# Shaping a nanobody against a bacterial anti-sigma factor antagonist

The starting design was a nanobody that sat against a largely helical face of a bacterial anti-sigma factor antagonist, using all three of its binding loops (CDR1, CDR2 and CDR3). Every structure and binding effect described here was computed, not measured.

Target sequence: MELNTNLENDVLIIEIIGHLDTVTAPVYEKKMLELMADNQLFAADCSQLDYVSSSGLRVLLMTLKTITNKGGKFILYGLQEPVLEVFKICRFDNLFSIVADKEAALQQIND

Starting nanobody: EVQLVESGGGVVQPGGSLRLSCVASRIDFETSVMAWYRQTPGNQRDWLATILDAARIAYADSVKGRFTVSRDNAKNTVYLQMNSLRPEDTALYYCRDQFDGYWGQGTLVTVSS

The two are predicted to dock like this:
């Protein structure tokens, strides 16, 4: 799993690449804790996120909770169909802000 | 082992209200995602609501506006407040730990005149 960052107009774009599972979730969590110290507005590019386990869903939800408890925003975009199906089976799709692409995510953050 | 214990079920008239409780043990309740489901005989369990925290709650369309889910982390308890009950709400009600997939044993709600 790779996690790349790019700051655009006070929104931190986070590209999640590969698998988010029991092995990689701790790496994601550590990196996100560092990023949340200095940022409040996040858009996650999930277009190259190929697999999410239950452990992966857990750290994504905890990211959402932590960010929004501080008054920030955490929006997901570009979810691939197999990964989106995992969100729907677990009924987590209604807890996240999920949009189609980066443009939609940036628009929703400005709302 | 993880235990989820539902309570508060009973017999109530149409238009009435009930409050269900689910007490969880041996889970990290504060970081859990809890849900309510219900089941009638011969059917699969229907999702009703999911709660992460007070600000992040989702409801099925069939119960939105009538049912309210809440949680008390100090008591390891999730609640389902059911108002304006109808005969079709008669079912066995379950709580579930959404991350690990544990189910309670259920509490029966009967809505009948």
């Amino acid at each position: 799993m790779e996690l790349n960052t790019n700051l655009e107009n006070d929104v931190l774009i986070i590209e999640i690449i590969g698998h988010l599972d029991t092995v990689t979730a701790p790496v994601y969590e550590k990196k996100m804790l560092e990023l949340m110290a200095d940022n409040q507005l996040f858009a996650a590019d999930c277009s190259q996120l190929d697999y999410v386990s239950s452990s992966g869903l857990r750290v994504l939800l905890m990211t959402l909770k932590t960010i929004t408890n501080k008054g920030g925003k955490f929006i997901l975009y570009g979810l691939q169909e197999p990964v989106l199906e995992v969100f729907k089976i677990c009924r987590f799709d209604n807890l996240f802000s999920i949009v189609a692409d980066k443009e939609a995510a940036l628009q929703q953050i400005n709302d | 082992e993880v235990q989820l214990v539902e309570s508060g079920g009973g017999v109530v008239q149409p238009g009435g209200s009930l409050r269900l409780s689910c007490v969880a043990s041996r889970i990290d309740f504060e970081t859990s995602v809890m849900a309510w489901y219900r089941q009638t005989p011969g059917n699969q369990r229907d999702w009703l609501a999911t709660i992460l925290d007070a600000a992040r709650i989702a409801y099925a369309d069939s119960v939105k506006g009538r049912f309210t889910v809440s949680r008390d982390n100090a008591k390891n308890t999730v609640y389902l407040q059911m108002n304006s009950l109808r005969p079709e709400d008669t079912a066995l009600y379950y709580c579930r730990d959404q991350f690990d997939g544990y189910w309670g044993q259920g509490t029966l709600v009967t809505v009948s005149s």

Residues are numbered sequentially along each chain, not by an antibody scheme, and all replacements were in the nanobody.

In CDR1, Glu30 made a backbone hydrogen bond to target Lys65, Thr31 hydrogen-bonded to target Arg58 and touched target Met62, and Val33 met target Phe92. Framework Trp47 rested on target Arg91. In CDR2, Leu52 lay against target Lys65 and Ala58 against target Asn94, while Arg56 reached target Leu64, Thr68 and Asn69. In CDR3, Gln98 bonded to the backbone of target Cys90, and Phe99 covered target Arg58, Leu61 and Phe92.

Each design was made from, and compared with, the best so far, called the parent.

## CDR2 and its neighbouring loops

The first design carried Asp53Glu, where the aspartate had only grazed target Lys65 and Asn69. Predicted affinity fell. The model could not place the nanobody reliably, so contacts offered no explanation. Since glutamate keeps the charge, its extra length may have been the difficulty.

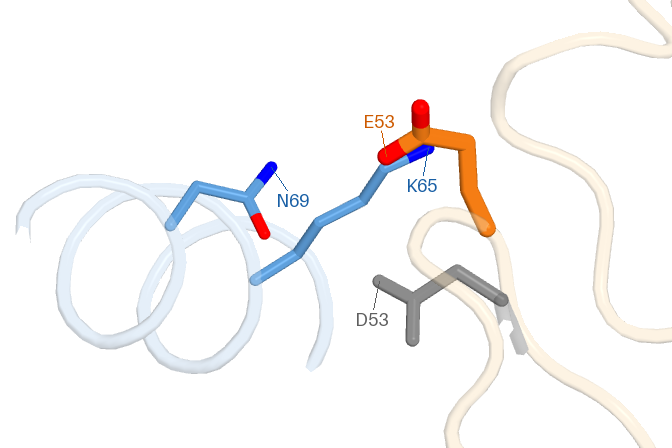
Asp53Glu laid onto the parent's pose near target Lys65 and Asn69, with the old side chain gray, the new one orange and target residues blue. Dashes in these pictures mark polar contacts in a single prediction; a bond that most other predictions lack is treated as absent in the text.

Ala58Leu enlarged the small side chain resting on target Asn94. This design was less likely to bind, by the model. Its position on the target was uncertain, but a lack of room for leucine was a plausible cause.

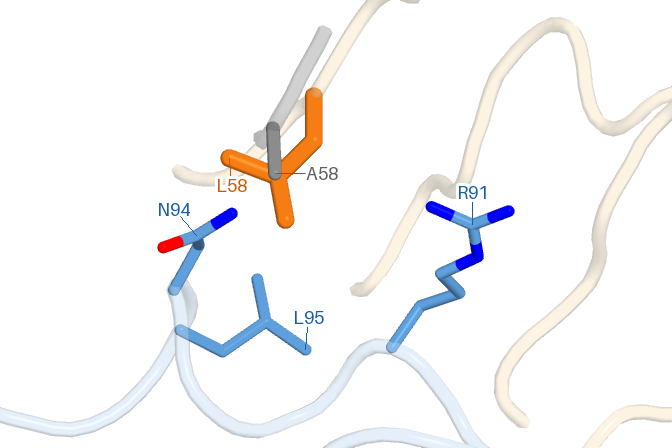
Ala58Leu beside target Arg91, Asn94 and Leu95.

Leu52Ile, Ile57Val and Ala58Thr came together. Leu52 and Ala58 had met target Lys65 and Asn94, respectively, and Ile57 had brushed target Leu95. Predicted affinity decreased. No dependable complex emerged, and the loss could not be assigned to any one of these modest changes.

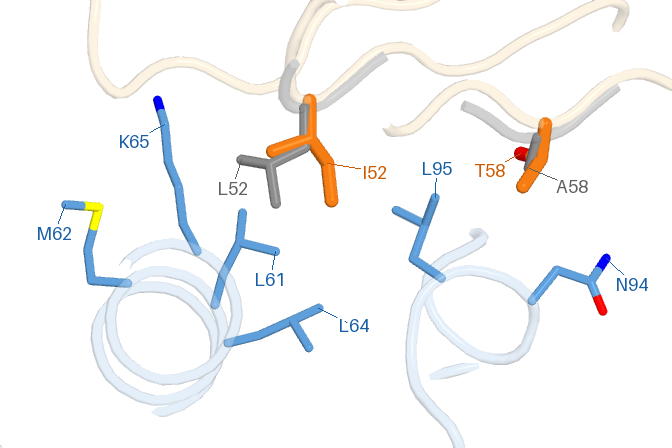
Leu52Ile and Ala58Thr with target Leu61, Lys65, Asn94 and Leu95.

The next design combined Thr31Ser, Thr50Ala and Gln98Glu. Thr31 had contacted target Arg58 and Met62, Thr50 had skimmed target Arg91 and Leu95, and Gln98 had engaged target Cys90 and Phe92. Predicted affinity fell, and the binding geometry was unresolved. One possible contributor was that a charged glutamate side chain, unlike glutamine, cannot donate a hydrogen bond to a backbone carbonyl.

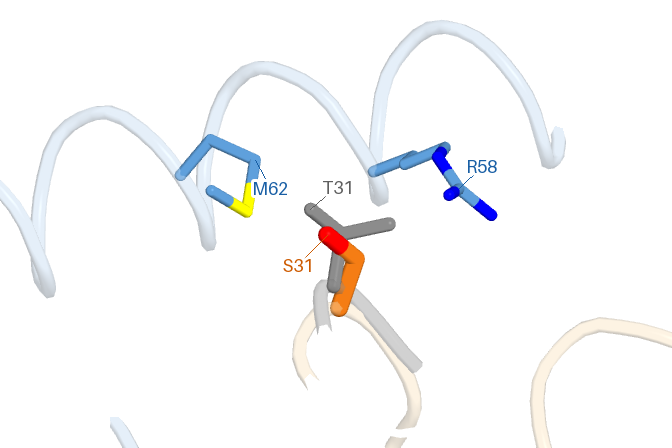
Thr31Ser near target Arg58 and Met62.

Arg56Thr, Ala58Leu and Phe99Arg altered the residues facing target Thr68, Asn94 and the patch around Phe92, respectively. The model rated binding less likely and settled on no clear arrangement. Ala58Leu had already been unfavorable alone, and an arginine near target Arg58 may have added repulsion. The starting design remained the parent.

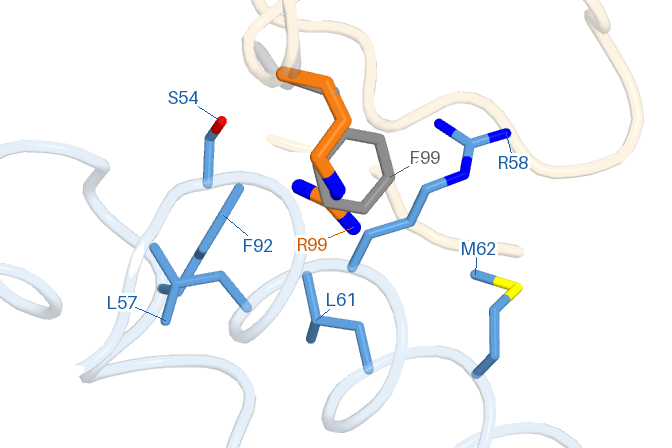
Phe99Arg laid onto the parent's pose among target Leu57, Arg58, Leu61 and Phe92.

Arg56Asn shortened and neutralized a residue that had touched target Leu64 and hydrogen-bonded to target Thr68 and Asn69. Predicted affinity rose sharply, and this design became the parent.

Asn56 kept the contacts with target Leu64 and Thr68, while binder Asp53 took over the bond to target Asn69. Binder Trp47 gained target Asn94, and binder Gln98 traded target Phe92 for Arg91. A compact amide probably let CDR2 settle against the helix without bringing a positive charge near target Lys65.

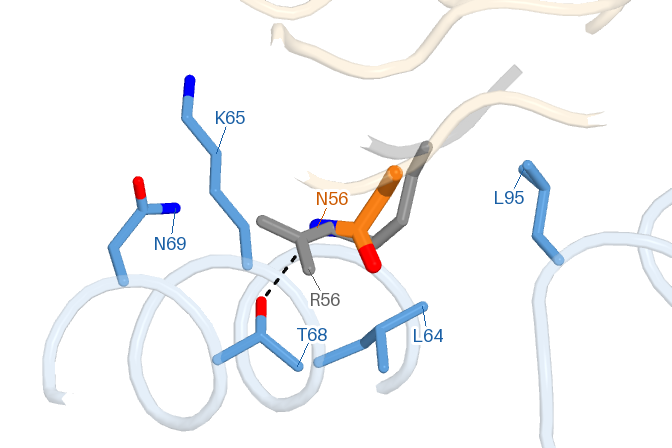
Arg56Asn with target Leu64, Lys65, Thr68 and Asn69.

## Along the target helix from Ser54 to Asn69

Leu52Tyr, Ala55Tyr and Phe99Tyr were introduced together. Leu52 had leaned on target Lys65, Ala55 had just reached target Thr68, and Phe99 had covered target Ser54, Leu57, Arg58, Leu61 and Phe92. Predicted affinity fell steeply. With no trustworthy structure to inspect, crowding by the new rings in CDR2 remained a conjecture.

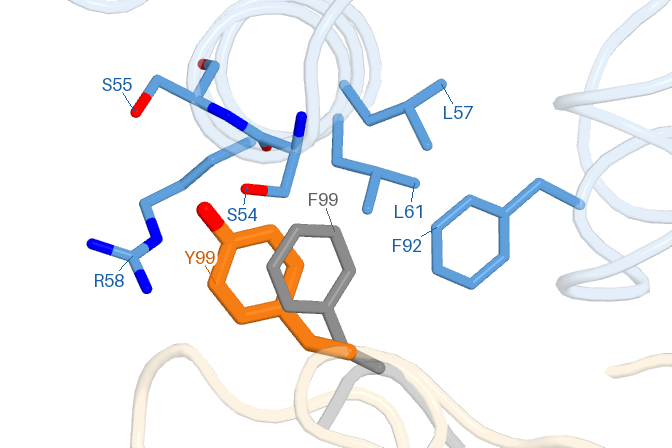
Phe99Tyr among target Ser54, Leu57, Arg58, Leu61 and Phe92.

Thr31Asn and Ala55Leu changed residues that, in this parent, made only glancing contact with target Met62 and Thr68, respectively. Predicted affinity increased, and both were carried forward. Asn31 now rested on target Met62, Leu55 on target Asn69 and Leu52 on target Leu61, although Trp47 and Gln98 gave up their recently gained contacts. Closer packing along the helix may have helped, but neither replacement was tested alone.

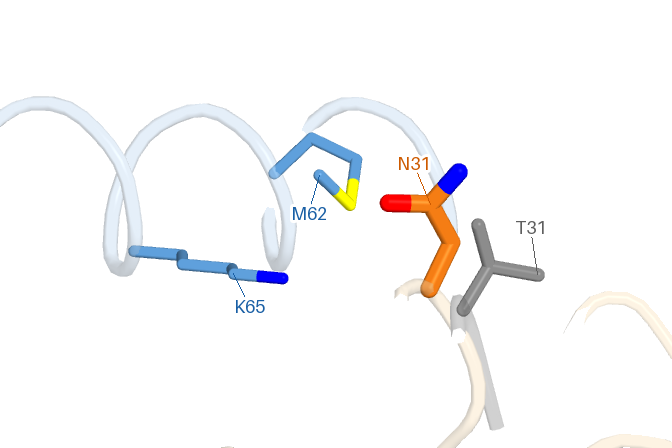
Thr31Asn beside target Met62 and Lys65.

Leu55Ile, Asn56Leu and Ala58Gly followed. Leu55 had touched target Asn69, Asn56 target Leu64 and Thr68, and Ala58 target Asn94. The design was much less likely to bind, by the model. Ile55 shifted to target Thr68, Leu56 met target Leu64 and Lys65, Gly58 scarcely reached the target, and Asn31 left target Met62. Losing the hydrogen bond to target Thr68 and the alanine methyl group could both have mattered.

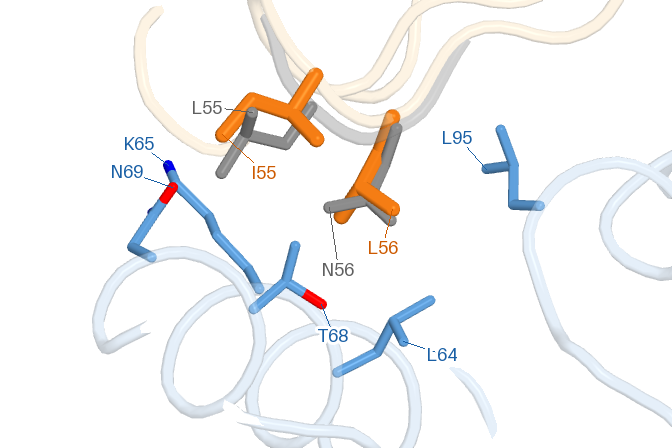
Asn56Leu and Leu55Ile with target Leu64, Lys65, Thr68 and Asn69.

Phe99Tyr was then made alone, at a ring lying on target Leu57, Arg58, Leu61 and Phe92. Predicted affinity was essentially unchanged, and the parent was kept. Tyr99 hydrogen-bonded to the backbone of target Ser54 but lost both leucine contacts, apparently an even trade. This suggested that the earlier three-tyrosine design had suffered mainly in CDR2.

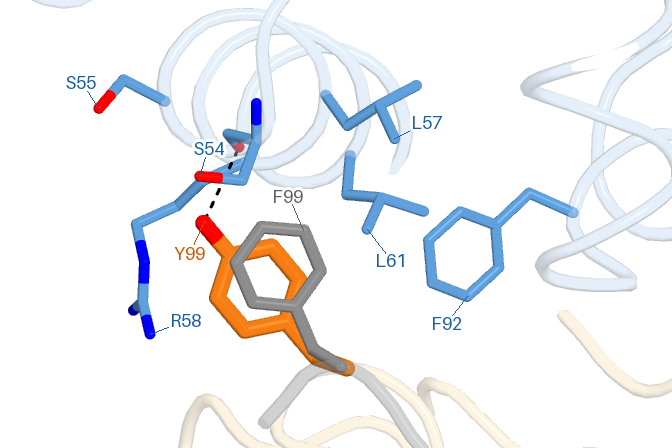
Phe99Tyr with target Ser54, Leu57, Arg58, Leu61 and Phe92.

## The patch around target Phe92 and the adjoining loops

Thr50Met lengthened a residue whose packing partner had been target Leu95. Predicted affinity rose, and Met50 joined the parent. It reached target Arg91 and Phe92 as well as Leu95, and binder Trp47 regained target Asn94. The flexible, nonpolar methionine probably filled space that threonine had left open.

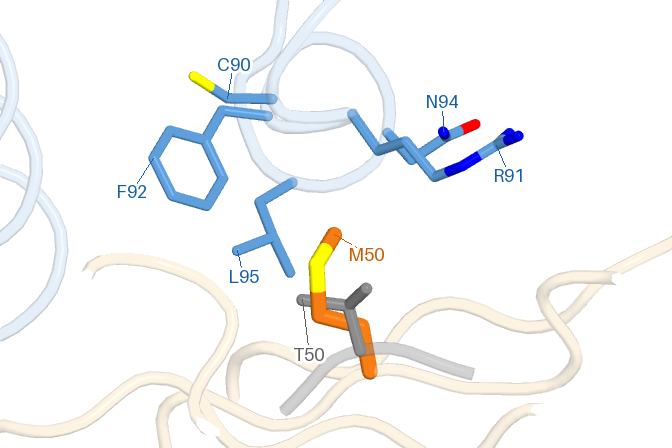
Thr50Met against target Arg91, Phe92 and Leu95.

Ala54Ser added a hydroxyl at a CDR2 position with no lasting target contact. Predicted affinity stayed about level, and the replacement was not retained. The serine likewise found no partner on the target, which probably explained its lack of effect.

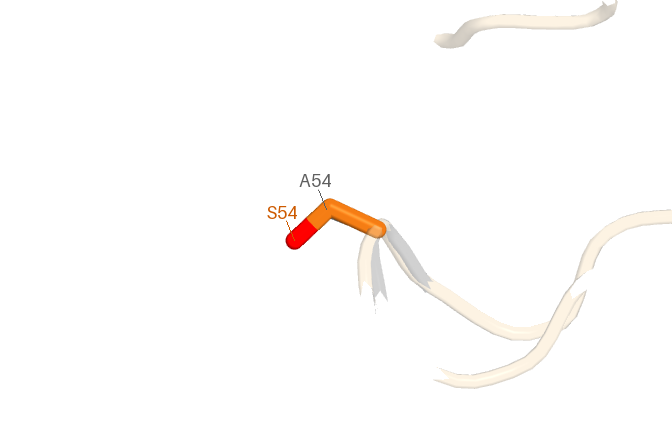
Ala54Ser, with no target residue close enough to be drawn.

Leu52Gln and Ala58Val changed the side chains facing target Lys65 and Asn94. A large decrease in predicted affinity followed. Gln52 hydrogen-bonded to the backbone of target Leu61, both new residues reached target Leu95, and Trp47 lost target Asn94. The added contacts may not have repaid the cost of placing a polar amide among leucines, or of extra bulk at binder position 58.

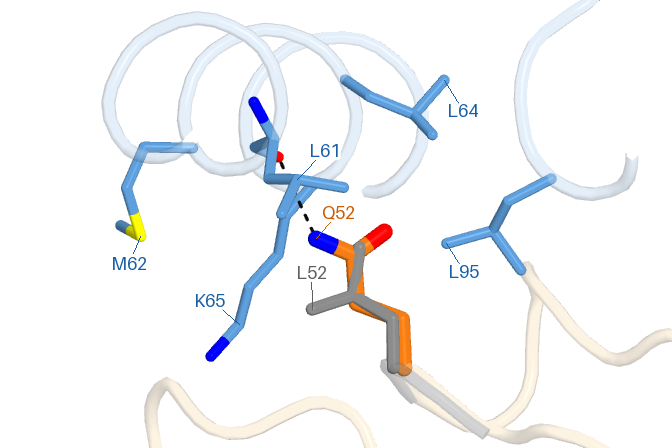
Leu52Gln among target Leu61, Leu64, Lys65 and Leu95.

Val33Trp put a large ring where valine had sat against target Leu61 and Phe92. Predicted affinity fell sharply. Tryptophan also reached target Cys90 and Leu95, but Gln98 lost its bond to target Cys90, Met50 lost target Phe92, and Asn31 lost target Met62. Despite some gains along the helix, the ring seemed to displace well-seated neighbours.

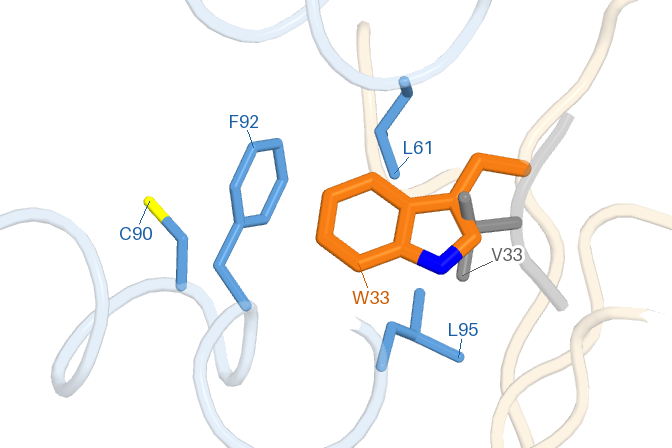
Val33Trp with target Leu61, Cys90, Phe92 and Leu95.

## The CDR3 and CDR2 sides of the interface

Gln98Gly and Phe99Leu were paired in CDR3. Gln98 had bonded to the backbone of target Cys90, and Phe99 had bridged the helix near target Arg58 and target Phe92. By the model, binding became far less likely. The nanobody sat differently, with Gly98 grazing target Val86 and Ile89, and Leu99 on target Ser53. Removing the glutamine may have released an anchor and loosened the loop.

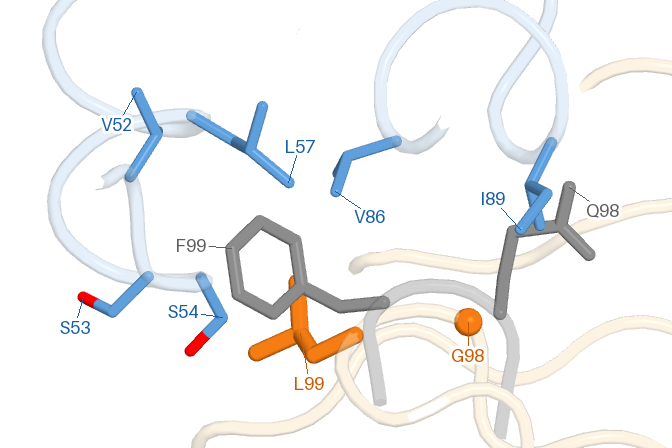
Phe99Leu and Gln98Gly near target Ser53, Val86 and Ile89, with the parent laid onto this design's pose.

Leu52Val, Leu55Gly and Asp100Ser each shortened a side chain. The leucines had touched target Lys65 and Asn69, and Asp100 had formed a salt bridge with target Arg58. Predicted affinity decreased greatly. Val52 met target Leu61 and Leu95 instead, Gly55 and Ser100 held no persistent contact, and Glu30 lost its bond to target Lys65. The missing salt bridge was one plausible cause among several.

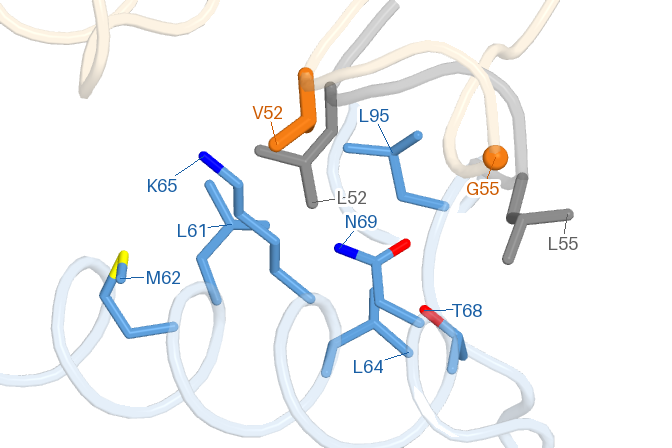
Leu52Val and Leu55Gly with target Leu61, Lys65, Asn69 and Leu95.

Another design combined Asp53Asn, Leu55Ala and Phe99Leu. Asp53 had hydrogen-bonded to target Asn69, Leu55 had rested on the same residue, and Phe99 had covered the patch around target Arg58 and Phe92. Predicted affinity increased, and all three passed into the parent.

Asn53 bonded to both target Thr68 and Asn69 and lay against target Lys65, while Leu52 gained target Leu64. Ala55 only brushed target Thr68, and Leu99 kept the ring's partners except target Leu61. The amide of Asn53, able to donate and accept hydrogen bonds, was a plausible source of the gain, though its effect was not isolated.

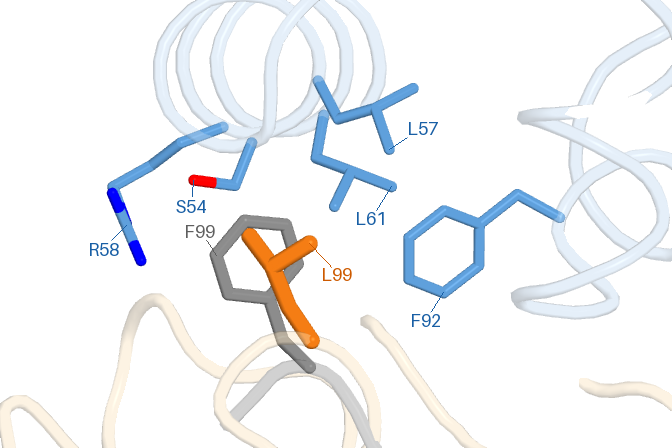
Phe99Leu among target Ser54, Leu57, Arg58, Leu61 and Phe92.

Ile57Lys and Ala58Tyr replaced a residue lightly touching target Leu95 and one resting on target Asn94. Predicted affinity fell. Lys57 found no regular partner, and although Tyr58 hydrogen-bonded to target Asn94, Met50 lost target Phe92. The result was consistent with limited room at binder position 58.

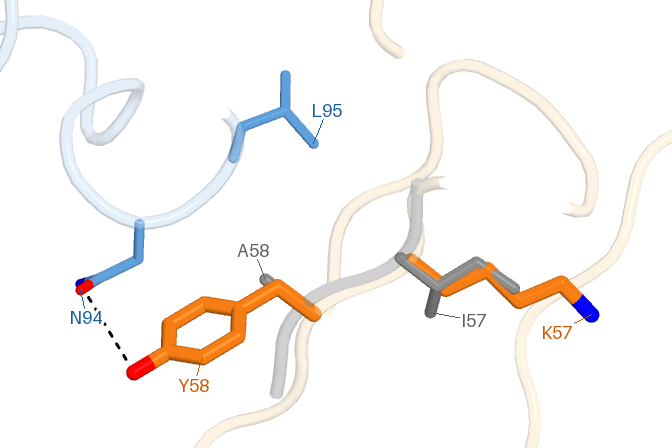
Ala58Tyr and Ile57Lys beside target Asn94 and Leu95.

Leu52Met removed the branch from a side chain lying on target Leu64 and Lys65. The model judged this design less likely to bind. Met52 added target Leu61, while binder Asn53 lost its contact with target Lys65. These shifts did not clearly explain the decrease, though leucine's shape may have fitted better.

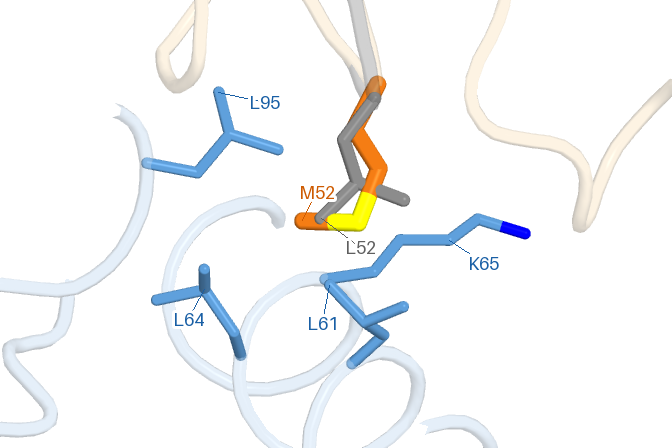
Leu52Met with target Leu61, Leu64, Lys65 and Leu95.

## The interface as a whole

The best design carried Thr31Asn, Thr50Met, Asp53Asn, Arg56Asn and Phe99Leu, with position 55 back at alanine. Its predicted affinity was far above that of the starting design, and its interface was modelled with confidence.

Final nanobody: EVQLVESGGGVVQPGGSLRLSCVASRIDFENSVMAWYRQTPGNQRDWLAMILNAANIAYADSVKGRFTVSRDNAKNTVYLQMNSLRPEDTALYYCRDQLDGYWGQGTLVTVSS

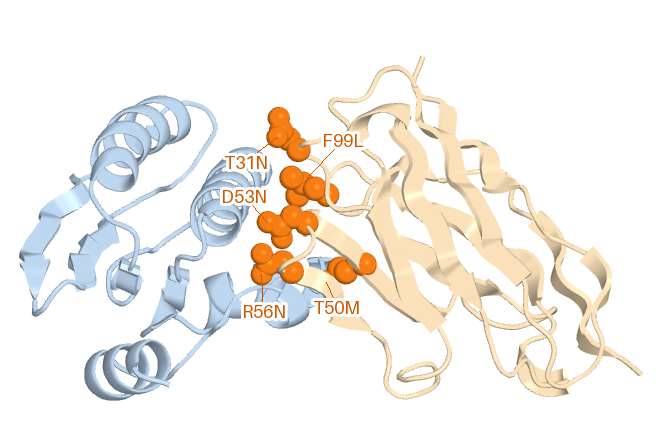
The whole final complex, with the target pale blue, the binder pale orange and side chains that differ from the start as orange spheres.

The predictions favor a binder that covers target Leu57, Leu61, Leu64, Phe92 and Leu95 with moderately sized nonpolar side chains, here Val33, Met50, Leu52 and Leu99. Binder position 99 also accommodated phenylalanine or tyrosine, whereas every design that replaced Leu52 had lower predicted affinity.

Around that core, they favor neutral amides: Asn56 and Asn53 facing target Thr68 and Asn69, Asn31 beside target Met62 and Lys65, and Gln98 at the backbone of target Cys90. They also favor keeping Ala58 against target Asn94 and Asp100 paired with target Arg58. Glu30 and Trp47 contributed contacts but were never varied. Among the retained replacements, Asn56 and Met50 have the firmest support, because each was tested alone.

The model disfavors tryptophan at binder position 33, methionine at 52, glutamate at 53, arginine at 56 and leucine at 58. Less directly, the combined replacements argue against removing the polar groups at 56, 98 and 100. On this surface, new contacts often failed to raise predicted affinity when they came at the expense of those a neighbour already made.